# Reading a nanobody interface against a colicin D immunity domain

A glutamate projects from one helix of the target, a colicin D immunity protein domain-containing protein, and hydrogen bonds to both backbone and side chain in the starting nanobody's CDR3 loop. All structures and outcomes here come from a computer model, so they are predictions of binding, not measurements.

Target sequence, possibly a single domain of the protein: MNQEKVKRILLGQIREYLDGEITKEEYEAMAEPFYSQYCHLIIETSFYKIFSETIPDCCIINVDEPGNEIEKERDFRKILTETYIRLKEVL

Starting nanobody: QVQLVESGGGPVEAGGSLRLSCAASGRTLSKYSLAWFRQAPGKEREFLSVLKAFSSTASIADSVKGRFTMSRDPAKITVYLQMNGLKPEDTAVYYCAAAVGFSSRGAEDESYYDDWGQGTQVTVSS

Here is the predicted structure of the unmutated complex.
């Protein structure tokens, strides 16, 4: 496992969710253990700064925020889409 | 959607300072990008600053850099625009705007923002 491969897998997991191949819950269950295990390989990169600043907090807010589940997932998808674009720019 | 209410505008003498506030309707603002724009009479709406979602650092437009700063009060879900060294050219209606998420390219574009306040008038006398 190297830095480039970690970045591509993290990005790919976001893509699988956005394409509807996995649910939000499946994404969270898959991505969190992988990130915990391998984030040390990317910790000094712009990719890590963008990912770590955004994705963990977005997941927590989506679970904890009161409100309509359809609207919450729409907001979650918008943030992940924009994060995906930013992450691709700094691969 | 979030409702935004600006306050703190008013008359001020040239060289003076004002602090504008934008209050959101009781929501945690961390998932929102929050921006200040202004519109002077007969001119297009001008981008001033943005705090992007999940960021603690504001981007400031070059035209006001060094005079204006933007900040957030996490405890009160309020954002501020501190305006120093005010000039008659700063006379405008100042708007707060919000959008869910963040944009790598569009944060200075007013069309990116879904929610807008009514605006607060700032009038700088010479």
């Amino acid at each position: 496992m190297n830095q480039e491969k970690v970045k591509r897998i993290l990005l790919g997991q976001i893509r699988e969710y956005l394409d509807g191949e996995i649910t939000k819950e499946e994404y969270e269950a898959m991505a969190e253990p992988f990130y915990s295990q391998y984030c040390h390989l990317i910790i000094e990169t712009s990719f890590y700064k963008i990912f770590s600043e955004t994705i963990p907090d977005c997941c927590i807010i989506n679970v904890d925020e009161p409100g309509n589940e359809i609207e919450k997932e729409r907001d979650f998808r918008k943030i992940l889409t924009e994060t995906y674009i930013r992450l691709k720019e700094v691969l | 959607q979030v409702q935004l209410v600006e306050s703190g505008g008013g008359p001020v003498e040239a060289g003076g300072s004002l602090r504008l506030s934008c209050a959101a309707s009781g929501r945690t603002l961390s998932k929102y990008s929050l921006a200040w724009f202004r519109q002077a009479p007969g001119k297009e709406r001008e981008f001033l600053s943005v705090l992007k979602a999940f960021s603690s650092t504001a981007s400031i437009a070059d035209s006001v850099k060094g005079r204006f700063t933007m900040s957030r009060d996490p405890a009160k879900i309020t954002v501020y625009l501190q305006m120093n060294g005010l000039k008659p050219e700063d006379t405008a209606v100042y708007y707060c705007a919000a959008a869910v998420g963040f944009s790598s390219r569009g944060a200075e574009d007013e069309s990116y923002y879904d929610d807008w306040g009514q605006g607060t008038q700032v009038t700088v006398s010479s």

That glutamate is target E82, and its partners are binder F102 and Y112. Nearby, binder V100 rests on target D75 and I79. In CDR2, binder F54 covers a patch around target C58 and I61, and in CDR1, binder K31 pairs with target E65 and D75.

Numbering runs sequentially along each chain and follows no antibody scheme. Every edit is made in the binder, and each trial is compared with the working design, the best so far.

## CDR3 along the target helix

Problem 1. What does Y to Q at position 112, in CDR3, do to predicted binding?

Solution. It is sharply reduced. Binder Y112 hydrogen bonds to target E82, whereas the glutamine variant has no reliable placement on the target. Glutamine can donate a hydrogen bond but is shorter and lacks the ring, which may matter in this particular design. The starting nanobody remains the working design.

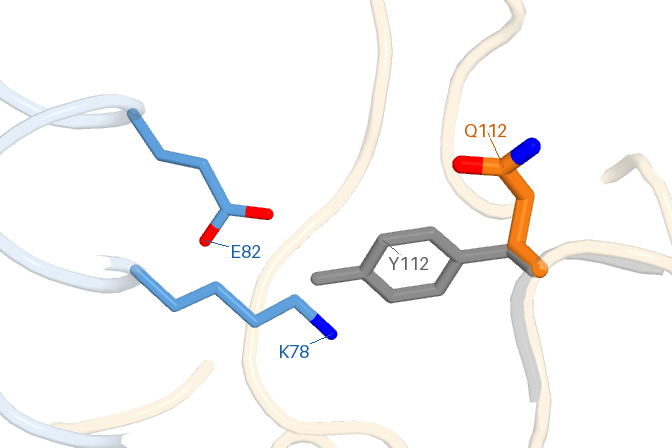
Y to Q at position 112, overlaid on the earlier pose near target K78 and E82, with the old side chain gray, the new one orange and target residues blue. These views use one predicted model apiece and draw its polar contacts as dashes; only those that persist from model to model count as bonds in the text.

Problem 2. How does G to R at position 101, in CDR3, fare?

Solution. The calculation strongly disfavors it. Binder G101 only grazes target I79 and E82, and with arginine the model finds no convincing complex. A positive charge beside E82 looks attractive, but there may be no room for a side chain, or the loop may need glycine's flexibility.

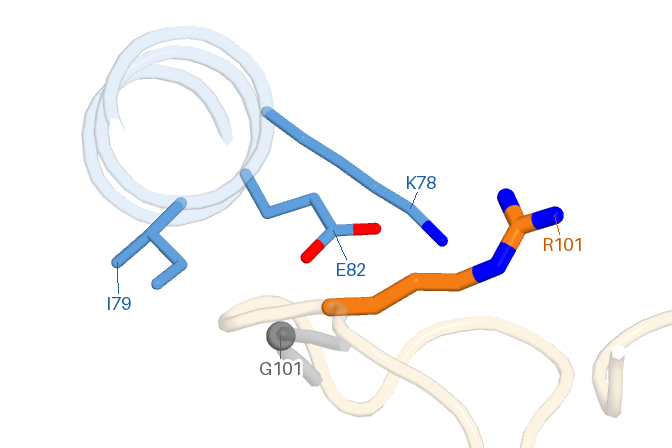
G to R at position 101, overlaid on the earlier pose near target K78, I79 and E82.

Problem 3. What follows from A to P at position 99 with V to P at position 100, both in CDR3?

Solution. Computed binding goes down, and the pose becomes uncertain. Binder A99 has no lasting target contact, but V100 packs against target D75 and I79 and makes a backbone hydrogen bond to K78. Proline restricts the backbone and lacks an amide hydrogen, so either edit could distort this stretch.

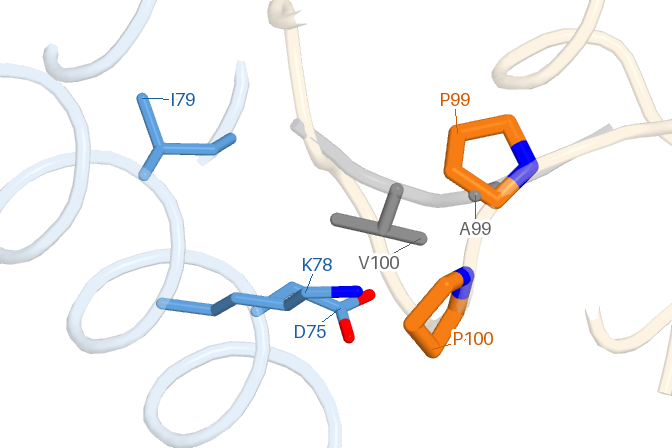
A to P at position 99 and V to P at position 100, overlaid on the earlier pose near target D75, K78 and I79.

## CDR1, CDR2 and their CDR3 neighbors

Problem 4. What is the effect of R to Y at position 27, in CDR1?

Solution. Predicted binding is essentially unchanged. Binder R27 merely brushes target E65, while the tyrosine lies against P66 in the same target loop. Aromatic rings often stack well on proline, but this contact brings no evident gain, and the edit is not kept.

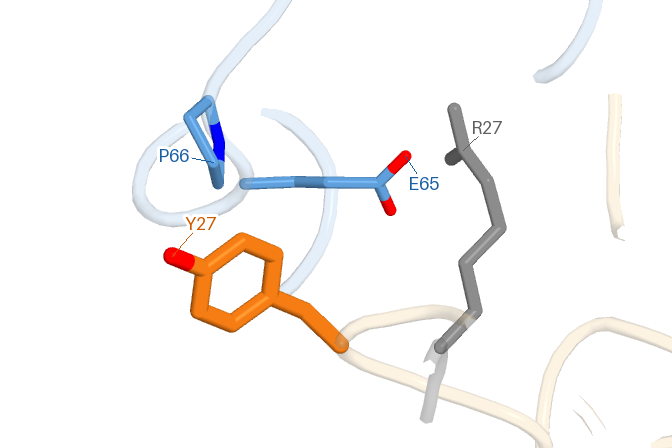
R to Y at position 27, beside target E65 and P66.

Problem 5. How does S to Y at position 55, in CDR2, fare together with G to R at position 101?

Solution. The pair is predicted to be very damaging. Binder S55 has only a glancing contact with target E53, as G101 does with I79 and E82, and the variant cannot be placed with confidence. The arginine is already strongly disfavored alone, so this says little about the tyrosine.

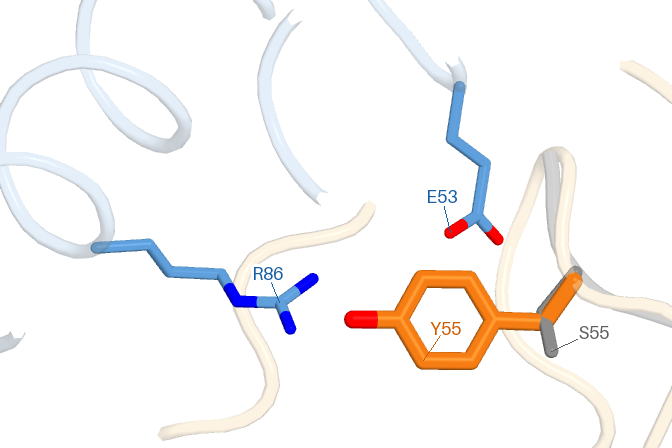
S to Y at position 55, overlaid on the earlier pose near target E53 and R86.

Problem 6. What happens with K to T at position 31, in CDR1, and F to G at position 102, in CDR3?

Solution. Computed binding falls steeply, leaving no dependable pose. Binder K31 packs on target I61 and forms salt bridges with E65 and D75, which short, neutral threonine cannot do. Binder F102 packs against target T54, E82, T83 and R86, and glycine has no side chain to fill that space. Either loss could be responsible.

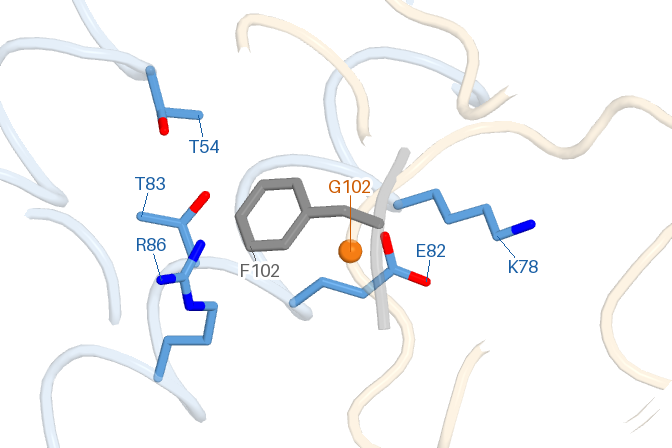
F to G at position 102, overlaid on the earlier pose near target T54, K78, E82, T83 and R86.

Problem 7. How does the calculation treat R to I at position 27?

Solution. It is strongly disfavored. The slight contact between binder R27 and target E65 gives way to an unresolved binding pose. Since tyrosine is tolerated here, losing the charge is not a sufficient reason, and the contacts do not explain the result.

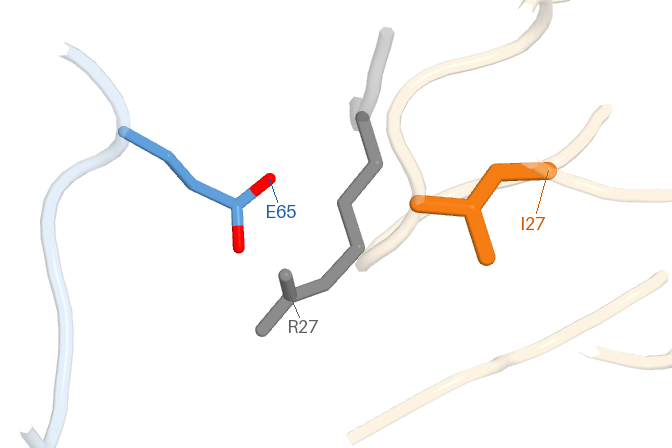
R to I at position 27, overlaid on the earlier pose near target E65.

Problem 8. What comes of F to N at position 54, in CDR2, with S to Y at position 104, in CDR3?

Solution. The predicted effect is strongly negative, with no trustworthy complex. Binder F54 spreads over target T54, D57, C58, I61 and I79, a partly nonpolar patch that small, polar asparagine probably covers poorly. Binder S104 has no persistent contact, but added bulk there may also contribute.

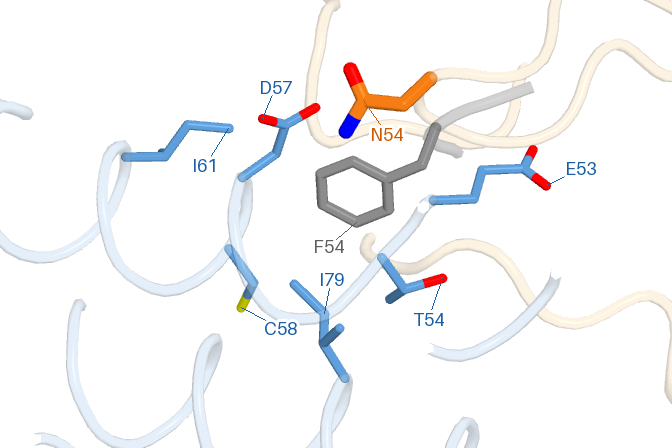
F to N at position 54, overlaid on the earlier pose near target E53, T54, D57, C58, I61 and I79.

Problem 9. What do S to K at position 55 and G to D at position 101 do together?

Solution. Predicted binding is greatly reduced, and the light contacts of both binder residues give way to an uncertain pose. Lysine could in principle pair with target E53, while aspartate would bring both a side chain and a like charge next to target E82. The trial does not separate these effects.

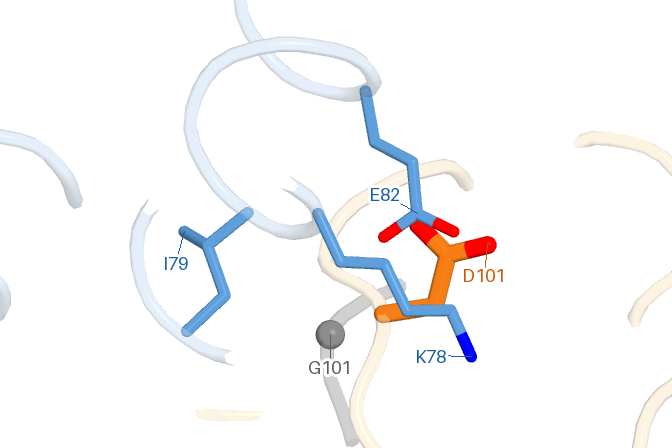
G to D at position 101, overlaid on the earlier pose near target K78, I79 and E82.

Problem 10. How does F to N at position 54 fare with F to S at position 102?

Solution. The calculation heavily disfavors the combination, and no pose is convincing. Binder F54 lies around target C58 and I61, and binder F102 around target T83 and R86. Swapping both rings for small polar groups presumably removes much of the buried surface, though each edit's share is unknown.

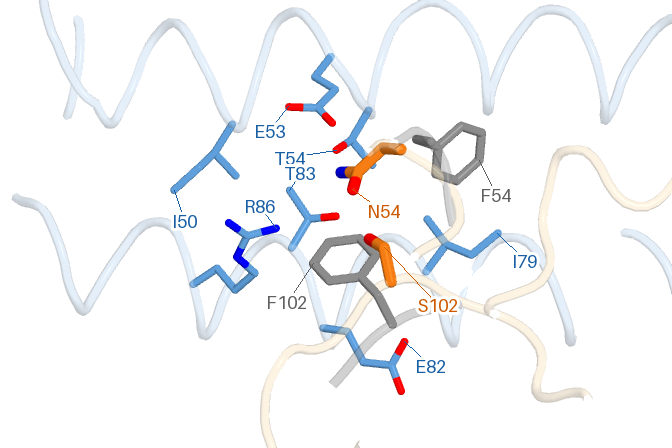
F to N at position 54 and F to S at position 102, overlaid on the earlier pose near target I50, E53, T54, I79, E82, T83 and R86.

Problem 11. What is predicted for G to F at position 101?

Solution. Computed binding drops a long way. Although binder G101 sits by the nonpolar target I79, the phenylalanine variant finds no settled pose. Charged and aromatic replacements are all disfavored, aspartate only in a pair, which points to space or backbone shape as the constraint.

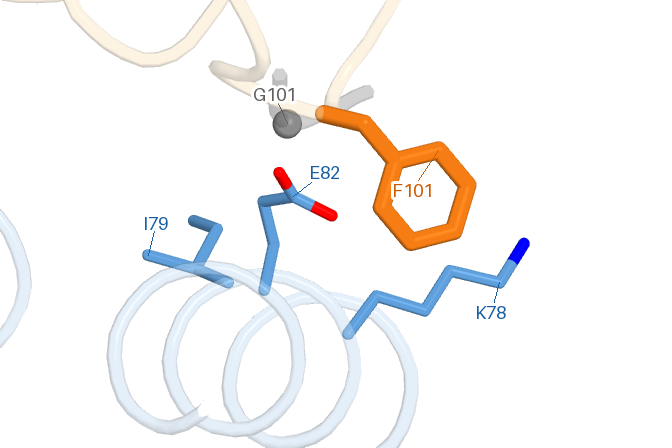
G to F at position 101, beside target K78, I79 and E82.

Problem 12. What is predicted for S to R at position 30, in CDR1?

Solution. Computed binding goes up. Binder S30 scarcely reaches target I61, whereas arginine packs against it. The long side chain plausibly covers nonpolar surface while bringing its positive tip toward an acidic area. This variant becomes the working design.

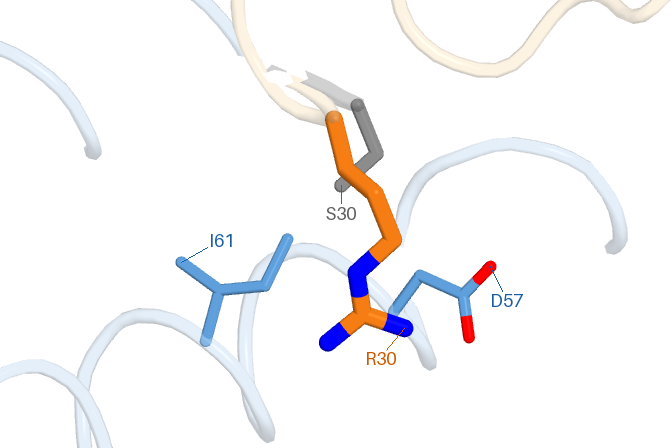
S to R at position 30, beside target D57 and I61.

## The acidic patch and the nonpolar patch

Problem 13. With binder R30 in place, how does K to Q at position 31 fare?

Solution. It is predicted to be highly damaging. Binder K31 forms salt bridges with target E65 and D75 and packs on D75, but the glutamine variant has no reliable pose. Glutamine keeps much of the length and polarity, so the missing positive charge is the likely cause.

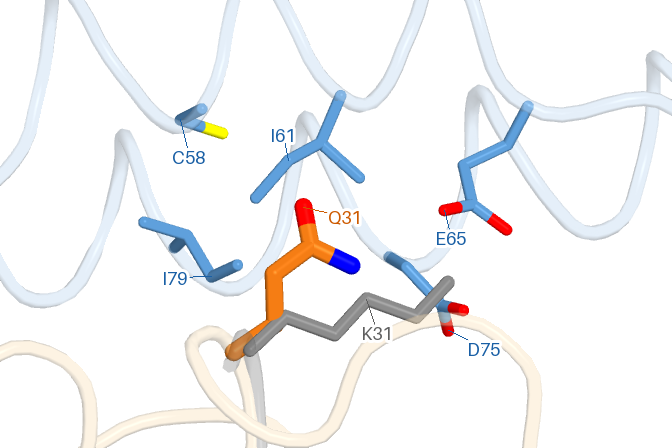
K to Q at position 31, beside target C58, I61, E65, D75 and I79.

Problem 14. What does F to L at position 54 do?

Solution. Predicted binding is severely reduced. Binder F54 packs on target T54, D57, C58, I61 and I79, while leucine leaves the placement in doubt. Nonpolar character alone seems insufficient, and the patch probably needs the ring's broad, flat face.

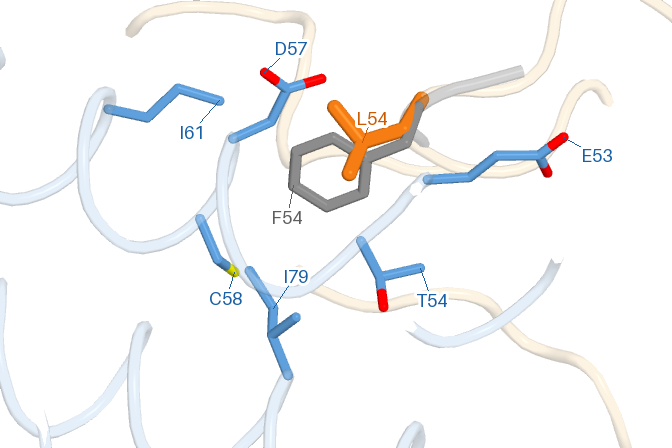
F to L at position 54, beside target E53, T54, D57, C58, I61 and I79.

## Around target E82 and E65

Problem 15. How does Y to Q at position 112 fare in the working design that carries R30?

Solution. It is predicted to be tolerated, with no real change. The hydrogen bond to target E82 disappears, glutamine makes no lasting contact, and binder F102 loses its packing on target T83. The same edit is strongly disfavored in trial 1, so R30 may steady the complex enough to absorb the loss. The working design keeps Y112.

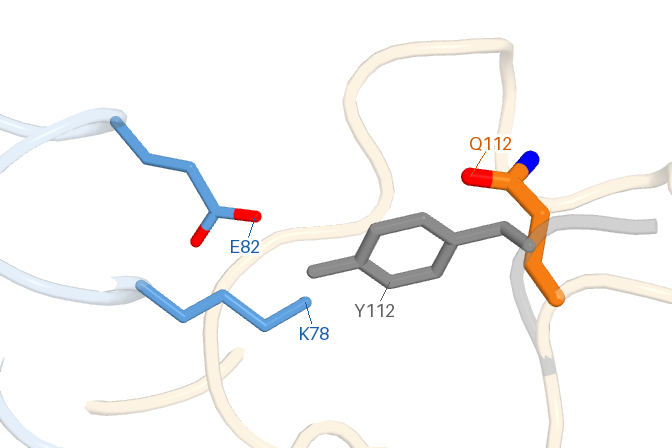
Y to Q at position 112, beside target K78 and E82.

Problem 16. What follows from R to K at position 27?

Solution. Computed binding stays about level. In the working design, binder R27 now forms salt bridges with target E65, E71 and D75. Lysine only skims E65, while binder K31 gains packing on target I61. Those salt bridges apparently add little, or the new packing offsets their loss. The edit is not kept.

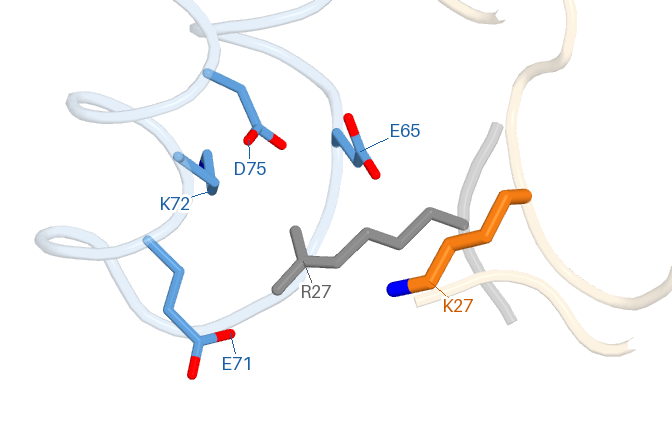
R to K at position 27, beside target E65, E71, K72 and D75.

Problem 17. What is the effect of S to W at position 104?

Solution. The predicted effect is large and negative. Binder S104 has no regular target contact, yet the tryptophan variant cannot be confidently placed. The contacts give no explanation, although a bulky ring might crowd the helix or reshape CDR3, which would also fit the tyrosine in trial 8.

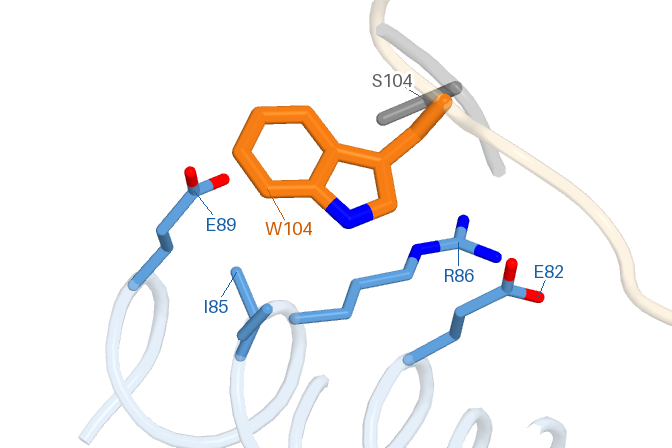
S to W at position 104, beside target E82, I85, R86 and E89.

Problem 18. What comes of R to V at position 27 with F to Y at position 102?

Solution. The pair is strongly favored by the calculation and becomes the working design. Valine gives up the salt bridges to target E65, E71 and D75 and has no steady contact of its own. Binder Y102 keeps the backbone hydrogen bond to target E82, but packs on R86 instead of T54, E82 and T83.

Elsewhere, binder T28 gains a hydrogen bond to target E65, binder R105 a salt bridge with target E89, and binder Y112 packing on target E82. The loops may be settling into a better fit, but neither edit is tested alone, so the credit belongs to the pair.

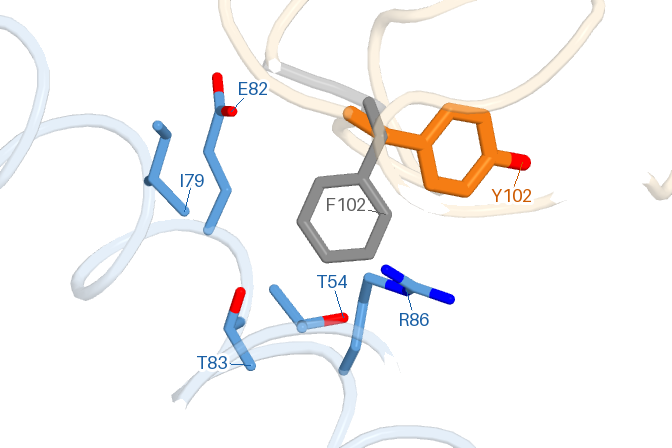
F to Y at position 102, beside target T54, I79, E82, T83 and R86.

## The whole interface

The best design carries R to V at position 27, S to R at position 30 and F to Y at position 102. Its predicted binding is greatly improved over the start, and its interface is modelled with confidence.

Final nanobody: QVQLVESGGGPVEAGGSLRLSCAASGVTLRKYSLAWFRQAPGKEREFLSVLKAFSSTASIADSVKGRFTMSRDPAKITVYLQMNGLKPEDTAVYYCAAAVGYSSRGAEDESYYDDWGQGTQVTVSS

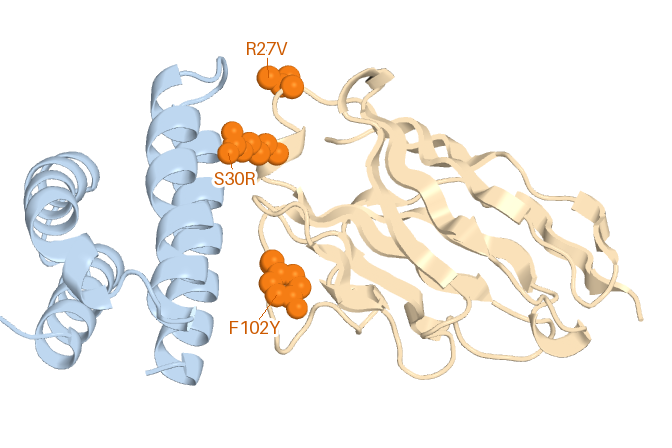
The final complex, with the target pale blue, the binder pale orange and the side chains that differ from the start as orange spheres.

The predictions favor a binder that combines positive charges with aromatic rings. In CDR1, they favor lysine at 31 for target E65 and D75, and arginine at 30, which in the final model packs on target I61 and forms a salt bridge with D57. Binder T28 adds a hydrogen bond to target E65. In CDR2, they favor phenylalanine at 54 over the patch around target C58, I61 and I79.

In CDR3, the favored arrangement keeps valine at 100 against target D75 and I79, glycine at 101, and an aromatic ring at 102, best seen as tyrosine paired with valine at 27. Target E82 is held by the backbone of binder Y102 and by S103 and Y112, while binder R105 reaches target E89. Positions 27 and 112 allow some variation, depending on the substitution and the rest of the design.

The changes to avoid, by these predictions, are neutralizing position 31, shrinking the ring at 54, and adding bulk at 101 or 104. Isoleucine at 27 is disfavored in the starting design, and paired prolines at 99 and 100 and small residues at 102 are disfavored in the combinations tried.